# Reading a Designed Interface on a Bacterial Pyrophosphokinase

## The target and its site

The target is a bacterial 2-amino-4-hydroxy-6-hydroxymethyldihydropteridine pyrophosphokinase, an enzyme of folate synthesis. The binder is a 63-residue miniprotein. Structures and outcomes alike are computed here; nothing has been measured in the lab.

Target sequence: MPLALIGLGSNFGQRYELLCGVVTALQREAVELIACSRVYETQPWEAPDSVPSYLNAVVLVQTELSAEQLWAFCMELEVRFGRQRGVGARLIRSIDMDLLLYEQVILRTEYLCLPHPLMHRRRFVLVPAVEIAGDYRHPLLKRTLRQLLAECPDPGWVRPYGRLFPEESACRSQSGS

Starting binder sequence: MIEKMSAKEIFYELAKYINLKEVRKLFEKKISSPEFLNKAYELLKKVEKGEITKEEIRRRLFQ

A model of the two together, with the target as the first chain:
Amino acid sequence: MPLALIGLGSNFGQRYELLCGVVTALQREAVELIACSRVYETQPWEAPDSVPSYLNAVVLVQTELSAEQLWAFCMELEVRFGRQRGVGARLIRSIDMDLLLYEQVILRTEYLCLPHPLMHRRRFVLVPAVEIAGDYRHPLLKRTLRQLLAECPDPGWVRPYGRLFPEESACRSQSGS
Amino acid sequence: MIEKMSAKEIFYELAKYINLKEVRKLFEKKISSPEFLNKAYELLKKVEKGEITKEEIRRRLFQ
């Protein structure tokens, strides 16, 4: 079954609860959670200082969904969780879900790029990603995520906030294969 | 250059008018097609201008 790495972020509303909610919802549709990073509080990417900080996490999943199907599922979750938070007639993007890697797939369209085109330049992606998948190889850059973090020029701060779910571990899941 | 909505933005806007599961299915099949996303964008602009109704956008995307 294909492995995928998904970046999660929120800077509006109940940020922590939103992260937990989307991770729970991911597991309802042939998506198995393999590992879950800690949650980090992070500096907003290329934004004025007045923009609220993010909570970010990364998850490693295993799924029979195609890259396009998984992307569309993540988009459904982004809409559902925004609408579920009572945003009335206007949808607010209170949660971001980014497909970062899907196996070793290289996809370059105007609408979906794999690997994610900016992941190697973003500490708020690489710090949590390395925690759970540091040996994962980026198929274009031919570097592990650990190597990419060591080389990342992003000056943005990233600091521990907590864990998704109280019983969560930084280690990979013990669920089977 | 032409102002464009991203695929995510188009997904969000379509979900205002079309059942969420149906929007997801459209994207699963057509996300890599620039013709689909361009068509969806142009229809959303027509709804904003009042040239077609909100109810018509679904019919035109599923034809």

The site centers on a target helix running from Glu68 to Arg80, with strand residues such as Asp98 and Leu107 and loop residues such as Glu110 and Tyr111 beside it. It mixes greasy surface (Trp71, Met75, Val79, Tyr111) with acidic side chains (Glu76, Glu78, Asp98, Glu110). In the starting model, the binder's first two helices cover most of it, and the loop after helix 2 reaches Tyr111.

Each round tries a few swaps on the parent, the best design so far.

## The first helix and the acidic side chains

Round 1 changes lysine 8 to glutamine, phenylalanine 11 to threonine and glutamate 28 to lysine. If these swaps are made, binding to the target is likely to be much poorer, so the parent stays. In the parent, Lys8 forms salt bridges with the target's Glu78 and Asp98, while Phe11 packs against Met75, Glu76 and Val79. The variant has no pose worth trusting. One likely factor is that glutamine carries no charge to offer those two acids.

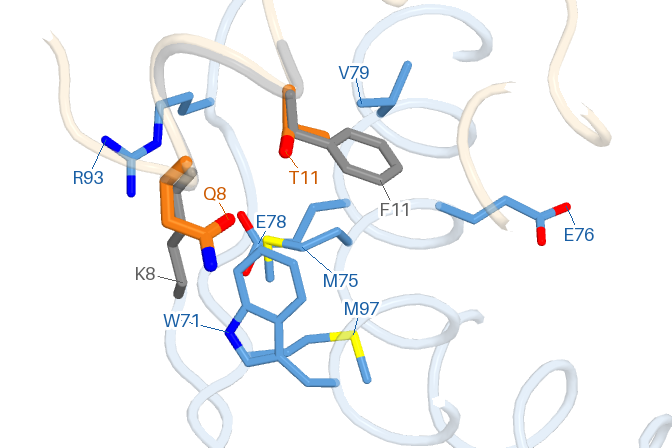
Lysine 8 to glutamine and phenylalanine 11 to threonine, laid onto the earlier design's pose near the target's Met75, Glu78 and Val79, with old side chains gray, new ones orange and target residues blue. Only one of the repeated predictions is pictured each time, with dashes for its possible hydrogen bonds; the discussion ignores those that don't recur across predictions.

Round 2 changes lysine 8 to arginine, tyrosine 12 to arginine and isoleucine 31 to phenylalanine. Scoring of the trio against the target places it above the parent, a plain predicted gain, and it becomes the new parent. Arg8 keeps the salt bridges to Glu78 and Asp98 and also packs on Glu78. Arg12 trades tyrosine's hydrogen bond to Glu78 for a salt bridge, and Phe31 adds the target's Leu107 and Leu112 to the contacts isoleucine had. Positive charge facing acids, plus a larger greasy side chain, probably helps, but the round can't divide the credit.

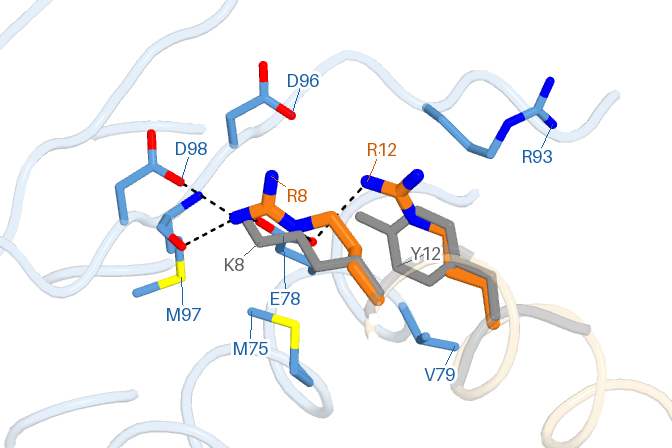
Lysine 8 to arginine and tyrosine 12 to arginine, near the target's Glu78, Val79 and Asp98.

Round 3 changes arginine 12 to tryptophan, glutamate 28 to aspartate and proline 34 to threonine. For this variant on the binder, predicted affinity is decreased relative to the parent, which stays. Trp12 touches more of the target, including Gly82, Arg83 and Arg93, but has only a hydrogen bond to Glu78 where arginine had a salt bridge. Asp28 and Thr34 nearly lose their contacts with the target's Gln69 and Glu110. The lost charge pairing may outweigh the extra surface.

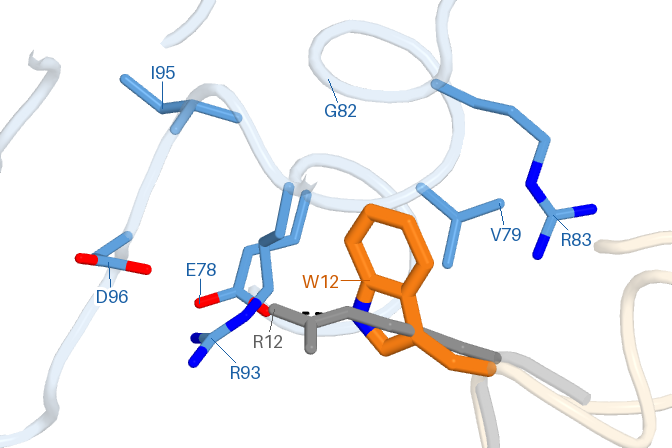
Arginine 12 to tryptophan, near the target's Glu78, Val79, Arg83 and Arg93.

## The second helix and its neighbors

Round 4 changes leucine 20 to lysine, arginine 24 to histidine and phenylalanine 31 to lysine. Scoring suggests much poorer binding to the target, and the parent stays. Leu20 packs on the target's Glu76, Val79 and Arg80; Arg24 forms salt bridges with Glu29 and Glu76; Phe31 covers Trp71 and Tyr111. With all three replaced, the model finds no dependable pose. Lysine in place of phenylalanine probably puts charge where the target offers greasy surface.

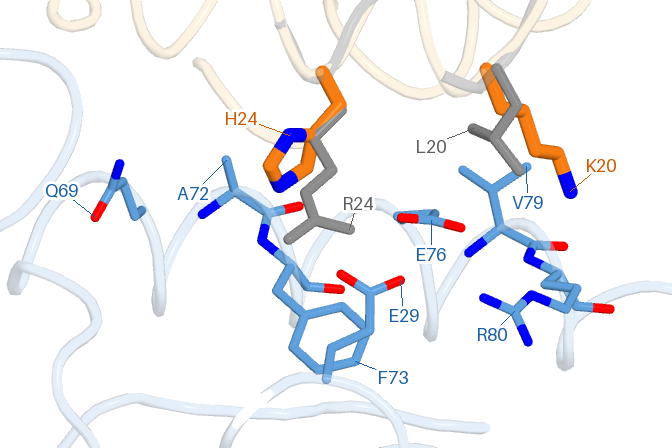
Leucine 20 to lysine and arginine 24 to histidine, laid onto the earlier design's pose near the target's Glu29, Glu76 and Val79.

Round 5 changes alanine 7 to leucine, serine 32 to lysine and proline 34 to glutamate. With these swaps, the binder is predicted to hold the target much less firmly, so the parent carries on. Leu7 keeps the target's Tyr111 but loses Trp71, and Glu34 has no lasting contact where proline packed on Glu110. Like charges at 34 and 110 plausibly repel. Contacts from Ala15, Phe27 and Glu28 disappear too.

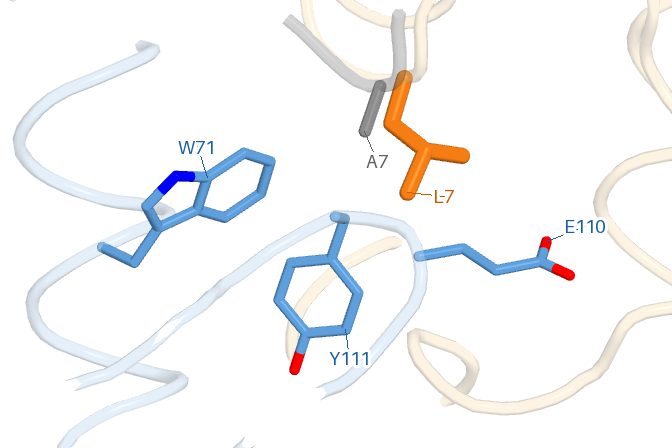
Alanine 7 to leucine, near the target's Trp71, Glu110 and Tyr111.

Round 6 changes leucine 20 to methionine, glutamate 28 to aspartate and leucine 37 to tyrosine. If these swaps are made, binding is likely to be much poorer, and the parent stays. All three parent residues pack on the target: Leu20 on Glu76, Val79 and Arg80, Glu28 on Gln69 and Ala72, Leu37 on Glu110 and Tyr111. The variant's pose is too uncertain to say which change matters, and swaps this mild don't explain so large a predicted loss.

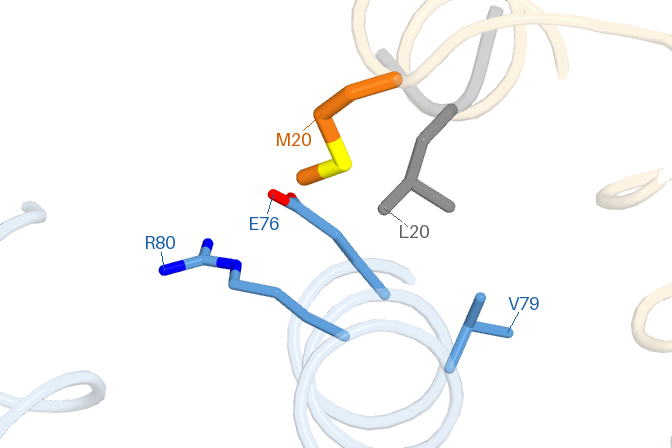
Leucine 20 to methionine, laid onto the earlier design's pose near the target's Glu76, Val79 and Arg80.

Round 7 changes phenylalanine 11 to isoleucine, arginine 24 to lysine and leucine 37 to glutamine. Scoring against the target places this variant far below the parent, which is kept. Arg24 pairs with the target's Glu29 and Glu76 and also packs on Ala72 and Phe73. Lysine keeps the charge, so charge alone can't account for the prediction. Isoleucine, with no aromatic ring, may cover Met75 and Val79 less fully, though again no reliable pose emerges to check.

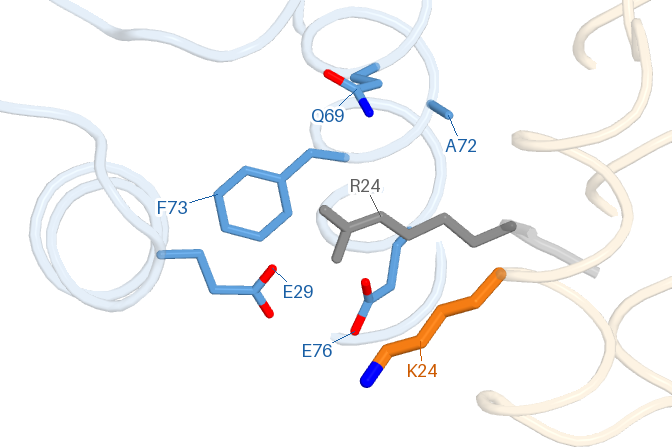
Arginine 24 to lysine, laid onto the earlier design's pose near the target's Glu29, Ala72, Phe73 and Glu76.

Round 8 changes arginine 12 to glutamate, leucine 20 to tryptophan and phenylalanine 36 to tryptophan. For this variant on the binder, predicted affinity is strongly decreased relative to the parent, which remains in place. Glu12 would put a negative charge where arginine had paired with the target's Glu78, so repulsion is a reasonable suspect. Trp20 is much bulkier than leucine, while Phe36 had only slight contact with Tyr111. The model can't place the variant with confidence.

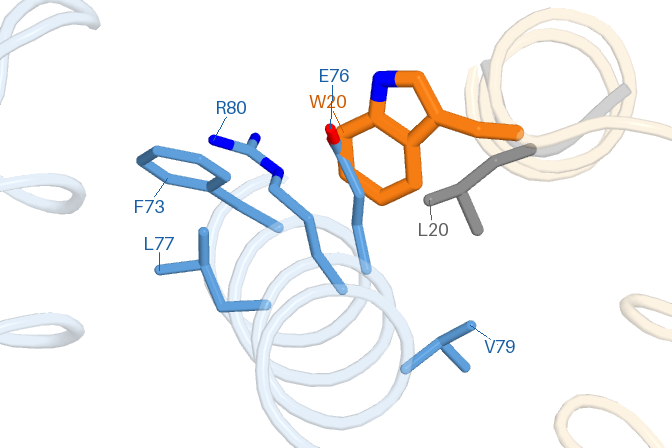
Leucine 20 to tryptophan, laid onto the earlier design's pose near the target's Glu76, Val79 and Arg80.

## The loop beside Tyr111

Round 9 changes phenylalanine 31 to tyrosine, serine 32 to aspartate and leucine 37 to serine. Scoring suggests much poorer binding to the target, and the parent stays. Tyr31 gains the target's Thr109 but loses Trp71, Leu107 and Leu112, and the whole pose shifts. Ser37 still packs on Tyr111 and adds a backbone hydrogen bond to it, while Lys30 loses its own. Tyrosine's polar hydroxyl may suit this greasy pocket less well than plain phenylalanine.

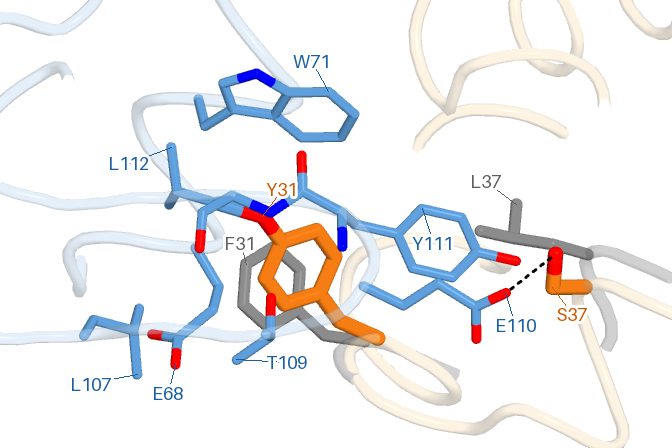
Phenylalanine 31 to tyrosine and leucine 37 to serine, near the target's Trp71, Leu107, Tyr111 and Leu112.

Round 10 changes arginine 8 to lysine, leucine 20 to valine and arginine 24 to alanine. With these swaps, the binder is predicted to hold the target less firmly, and the parent is kept. Lys8 retains both salt bridges, to the target's Glu78 and Asp98, losing only the packing on Glu78. Val20 gives up Arg80. Ala24 forfeits the salt bridges to Glu29 and Glu76, probably a real cost since alanine has no charge.

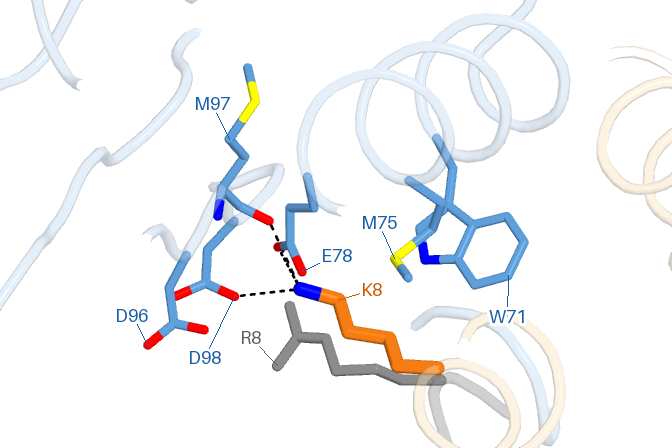
Arginine 8 to lysine, near the target's Met75, Glu78, Met97 and Asp98.

Round 11 changes leucine 20 to threonine, lysine 30 to leucine and proline 34 to leucine. If these swaps are made, binding is likely to be much poorer, so the parent carries on. Leu20 packs on the target's Val79 and its neighbors, Lys30's backbone hydrogen-bonds to Tyr111, and Pro34 packs on Glu110. Threonine is smaller and more polar than leucine, which may weaken the helix contact, but the variant's pose is too doubtful to confirm it.

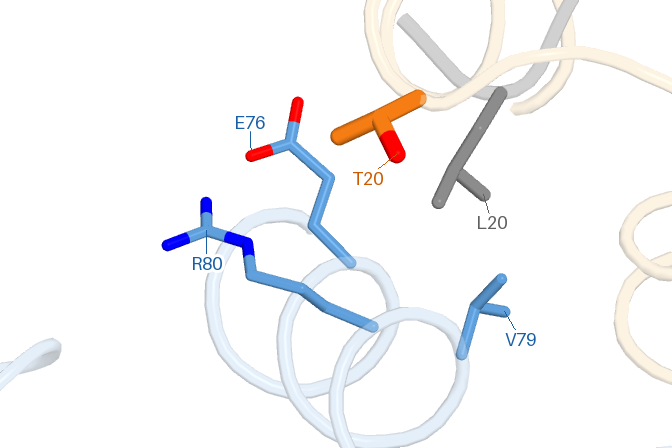
Leucine 20 to threonine, near the target's Glu76, Val79 and Arg80.

Round 12 changes alanine 15 to leucine, serine 33 to aspartate and proline 34 to glutamate. Scoring against the target places the variant far below the parent, which stays. Ala15 sits close on the target's Val79, and Ser33's backbone hydrogen-bonds to Tyr111. Leucine's extra bulk may crowd position 15, and Glu34 again brings negative charge toward Glu110. With no convincing pose, neither idea can be tested.

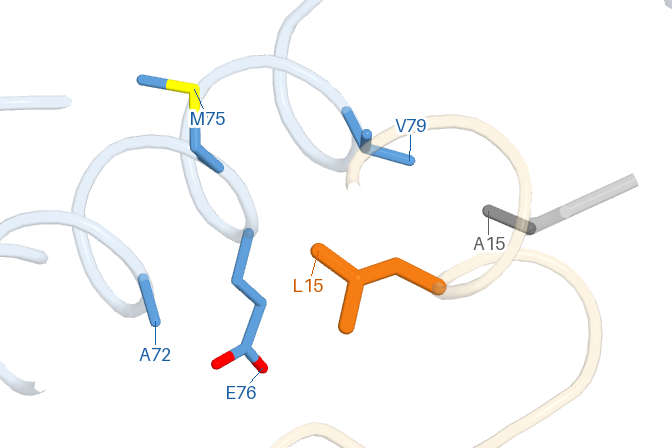
Alanine 15 to leucine, near the target's Ala72, Met75 and Val79.

Round 13 changes leucine 20 to phenylalanine, lysine 30 to arginine and phenylalanine 31 to leucine. For this variant on the binder, predicted affinity is strongly decreased relative to the parent, which is retained. Phe20 keeps all of leucine's contacts. Leu31, however, holds only the target's Glu68 and Trp71, losing Leu107, Tyr111 and Leu112, probably because it is smaller and lacks a ring. Arg30 loses the backbone bond to Tyr111, and Lys21 loses its salt bridges to Glu29 and Glu76.

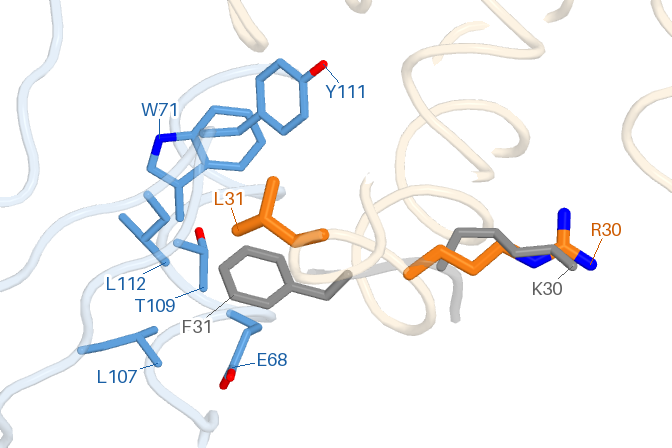
Lysine 30 to arginine and phenylalanine 31 to leucine, near the target's Trp71, Leu107, Tyr111 and Leu112.

## The binder's start, its turn and its helix faces

Round 14 changes glutamate 3 to arginine, lysine 30 to asparagine and serine 32 to glycine. Scoring suggests better binding to the target, a plain gain, and this variant becomes the parent. Glu3 had no lasting contact; Arg3 forms a salt bridge with the target's Glu110, a sensible match of opposite charges. Asn30 keeps the backbone hydrogen bond to Tyr111, and Gly32 still only grazes Thr109 and Tyr111. Arg3 offers the clearest new contact, but the three swaps aren't separated.

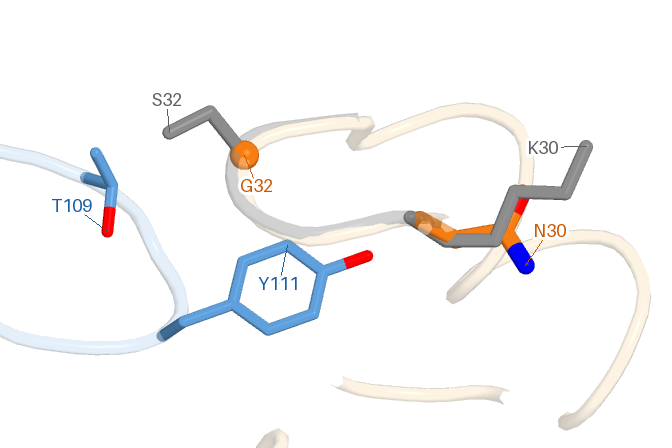
Lysine 30 to asparagine and serine 32 to glycine, near the target's Thr109 and Tyr111.

Round 15 changes phenylalanine 11 to leucine, leucine 20 to alanine and lysine 21 to valine. With these swaps, the binder is predicted to hold the target much less firmly, and the parent stays. Leu11 has no lasting contact where phenylalanine covered Met75, Glu76 and Val79. Val21 can't form lysine's salt bridges with the target's Glu29 and Glu76, a likely part of the loss. Ala20, by contrast, keeps leucine's contacts.

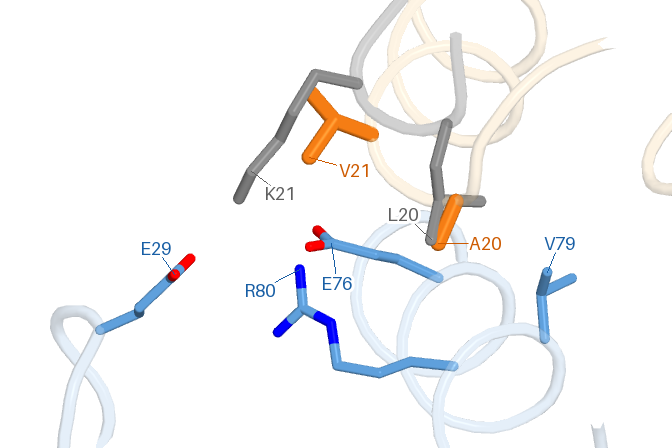
Leucine 20 to alanine and lysine 21 to valine, near the target's Glu29, Glu76, Val79 and Arg80.

Round 16 changes alanine 15 to histidine, asparagine 30 to phenylalanine and glycine 32 to leucine. If these swaps are made, binding is likely to be much poorer, and the parent is kept. His15 still packs on the target's Val79 but loses a backbone hydrogen bond to Arg83. Phe30 loses the one to Tyr111, while Leu32 packs on Thr109. Bulkier side chains may disturb these close-fitting stretches of backbone.

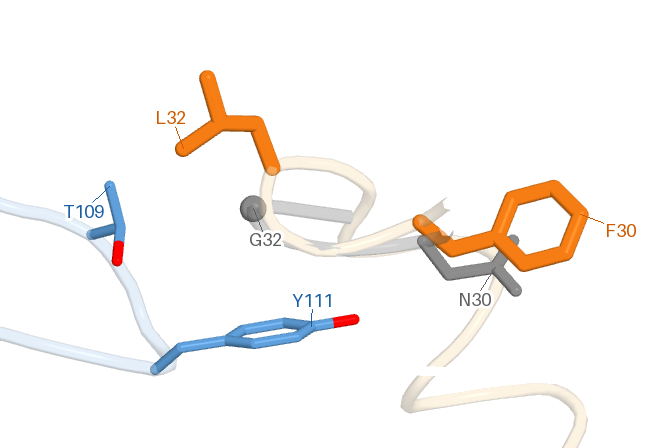
Asparagine 30 to phenylalanine and glycine 32 to leucine, near the target's Thr109 and Tyr111.

Round 17 changes arginine 8 to isoleucine, phenylalanine 36 to tyrosine and leucine 37 to alanine. Scoring against the target places the variant far below the parent, which stands. Isoleucine has no charge to replace Arg8's salt bridges with the target's Glu78 and Asp98, a probable cost. Ala37 is also smaller than the leucine that packed on Tyr111. No trustworthy pose shows how the losses divide.

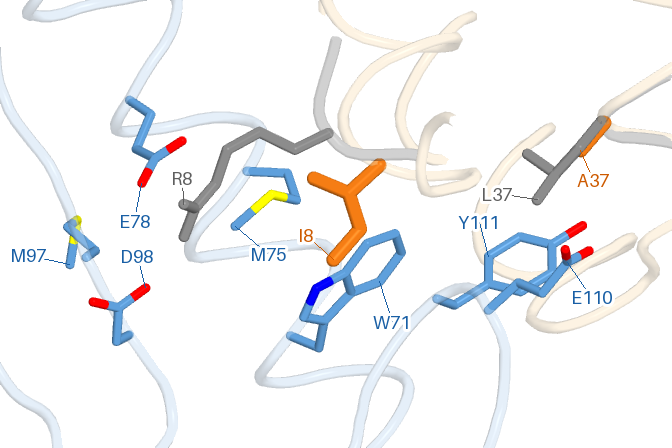
Arginine 8 to isoleucine and leucine 37 to alanine, laid onto the earlier design's pose near the target's Glu78, Asp98 and Tyr111.

## The design that comes through

The overall best is the variant from round 14, predicted to bind far better than the starting design. It carries Arg3, Arg8, Arg12, Asn30, Phe31 and Gly32.

Final binder sequence: MIRKMSAREIFRELAKYINLKEVRKLFEKNFGSPEFLNKAYELLKKVEKGEITKEEIRRRLFQ

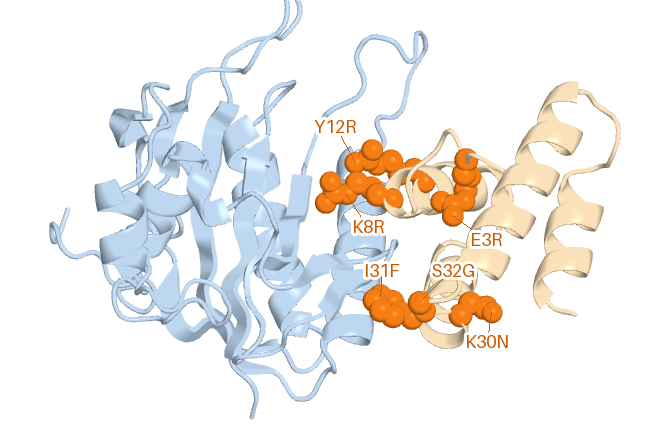
The whole final complex, with the target pale blue, the binder pale orange and the side chains that differ from the start shown as orange spheres.

## What this target wants from a binder

The predictions favor positive charge facing the target's acids. Position 8 wants a long, positive side chain: arginine sits in the best design, and lysine keeps the same salt bridges to Glu78 and Asp98, while glutamine and isoleucine appear only in much weaker variants. Arginine also looks well placed at 12, toward Glu78, and at 3, toward Glu110. On helix 2, Lys21 and Arg24 share Glu29 and Glu76; histidine, lysine and alanine at 24 all come in losing rounds, so arginine is the safer choice there.

The greasy surface favors phenylalanine at 11 and 31. Every replacement tried at either position, once Phe31 is in place, arrives with a predicted loss. Leucine is the safest choice at 20 and 37, though some substitutes at 20 keep its contacts, so contact alone doesn't explain those results.

Small residues seem to suit 7 and 15, and the backbone near 30 to 33 should stay free to bond with Tyr111. What to avoid is negative charge at 12 or 34, and bulk at 15. Since swaps always came in threes, these are leanings rather than proofs, and single swaps would be the way to test them.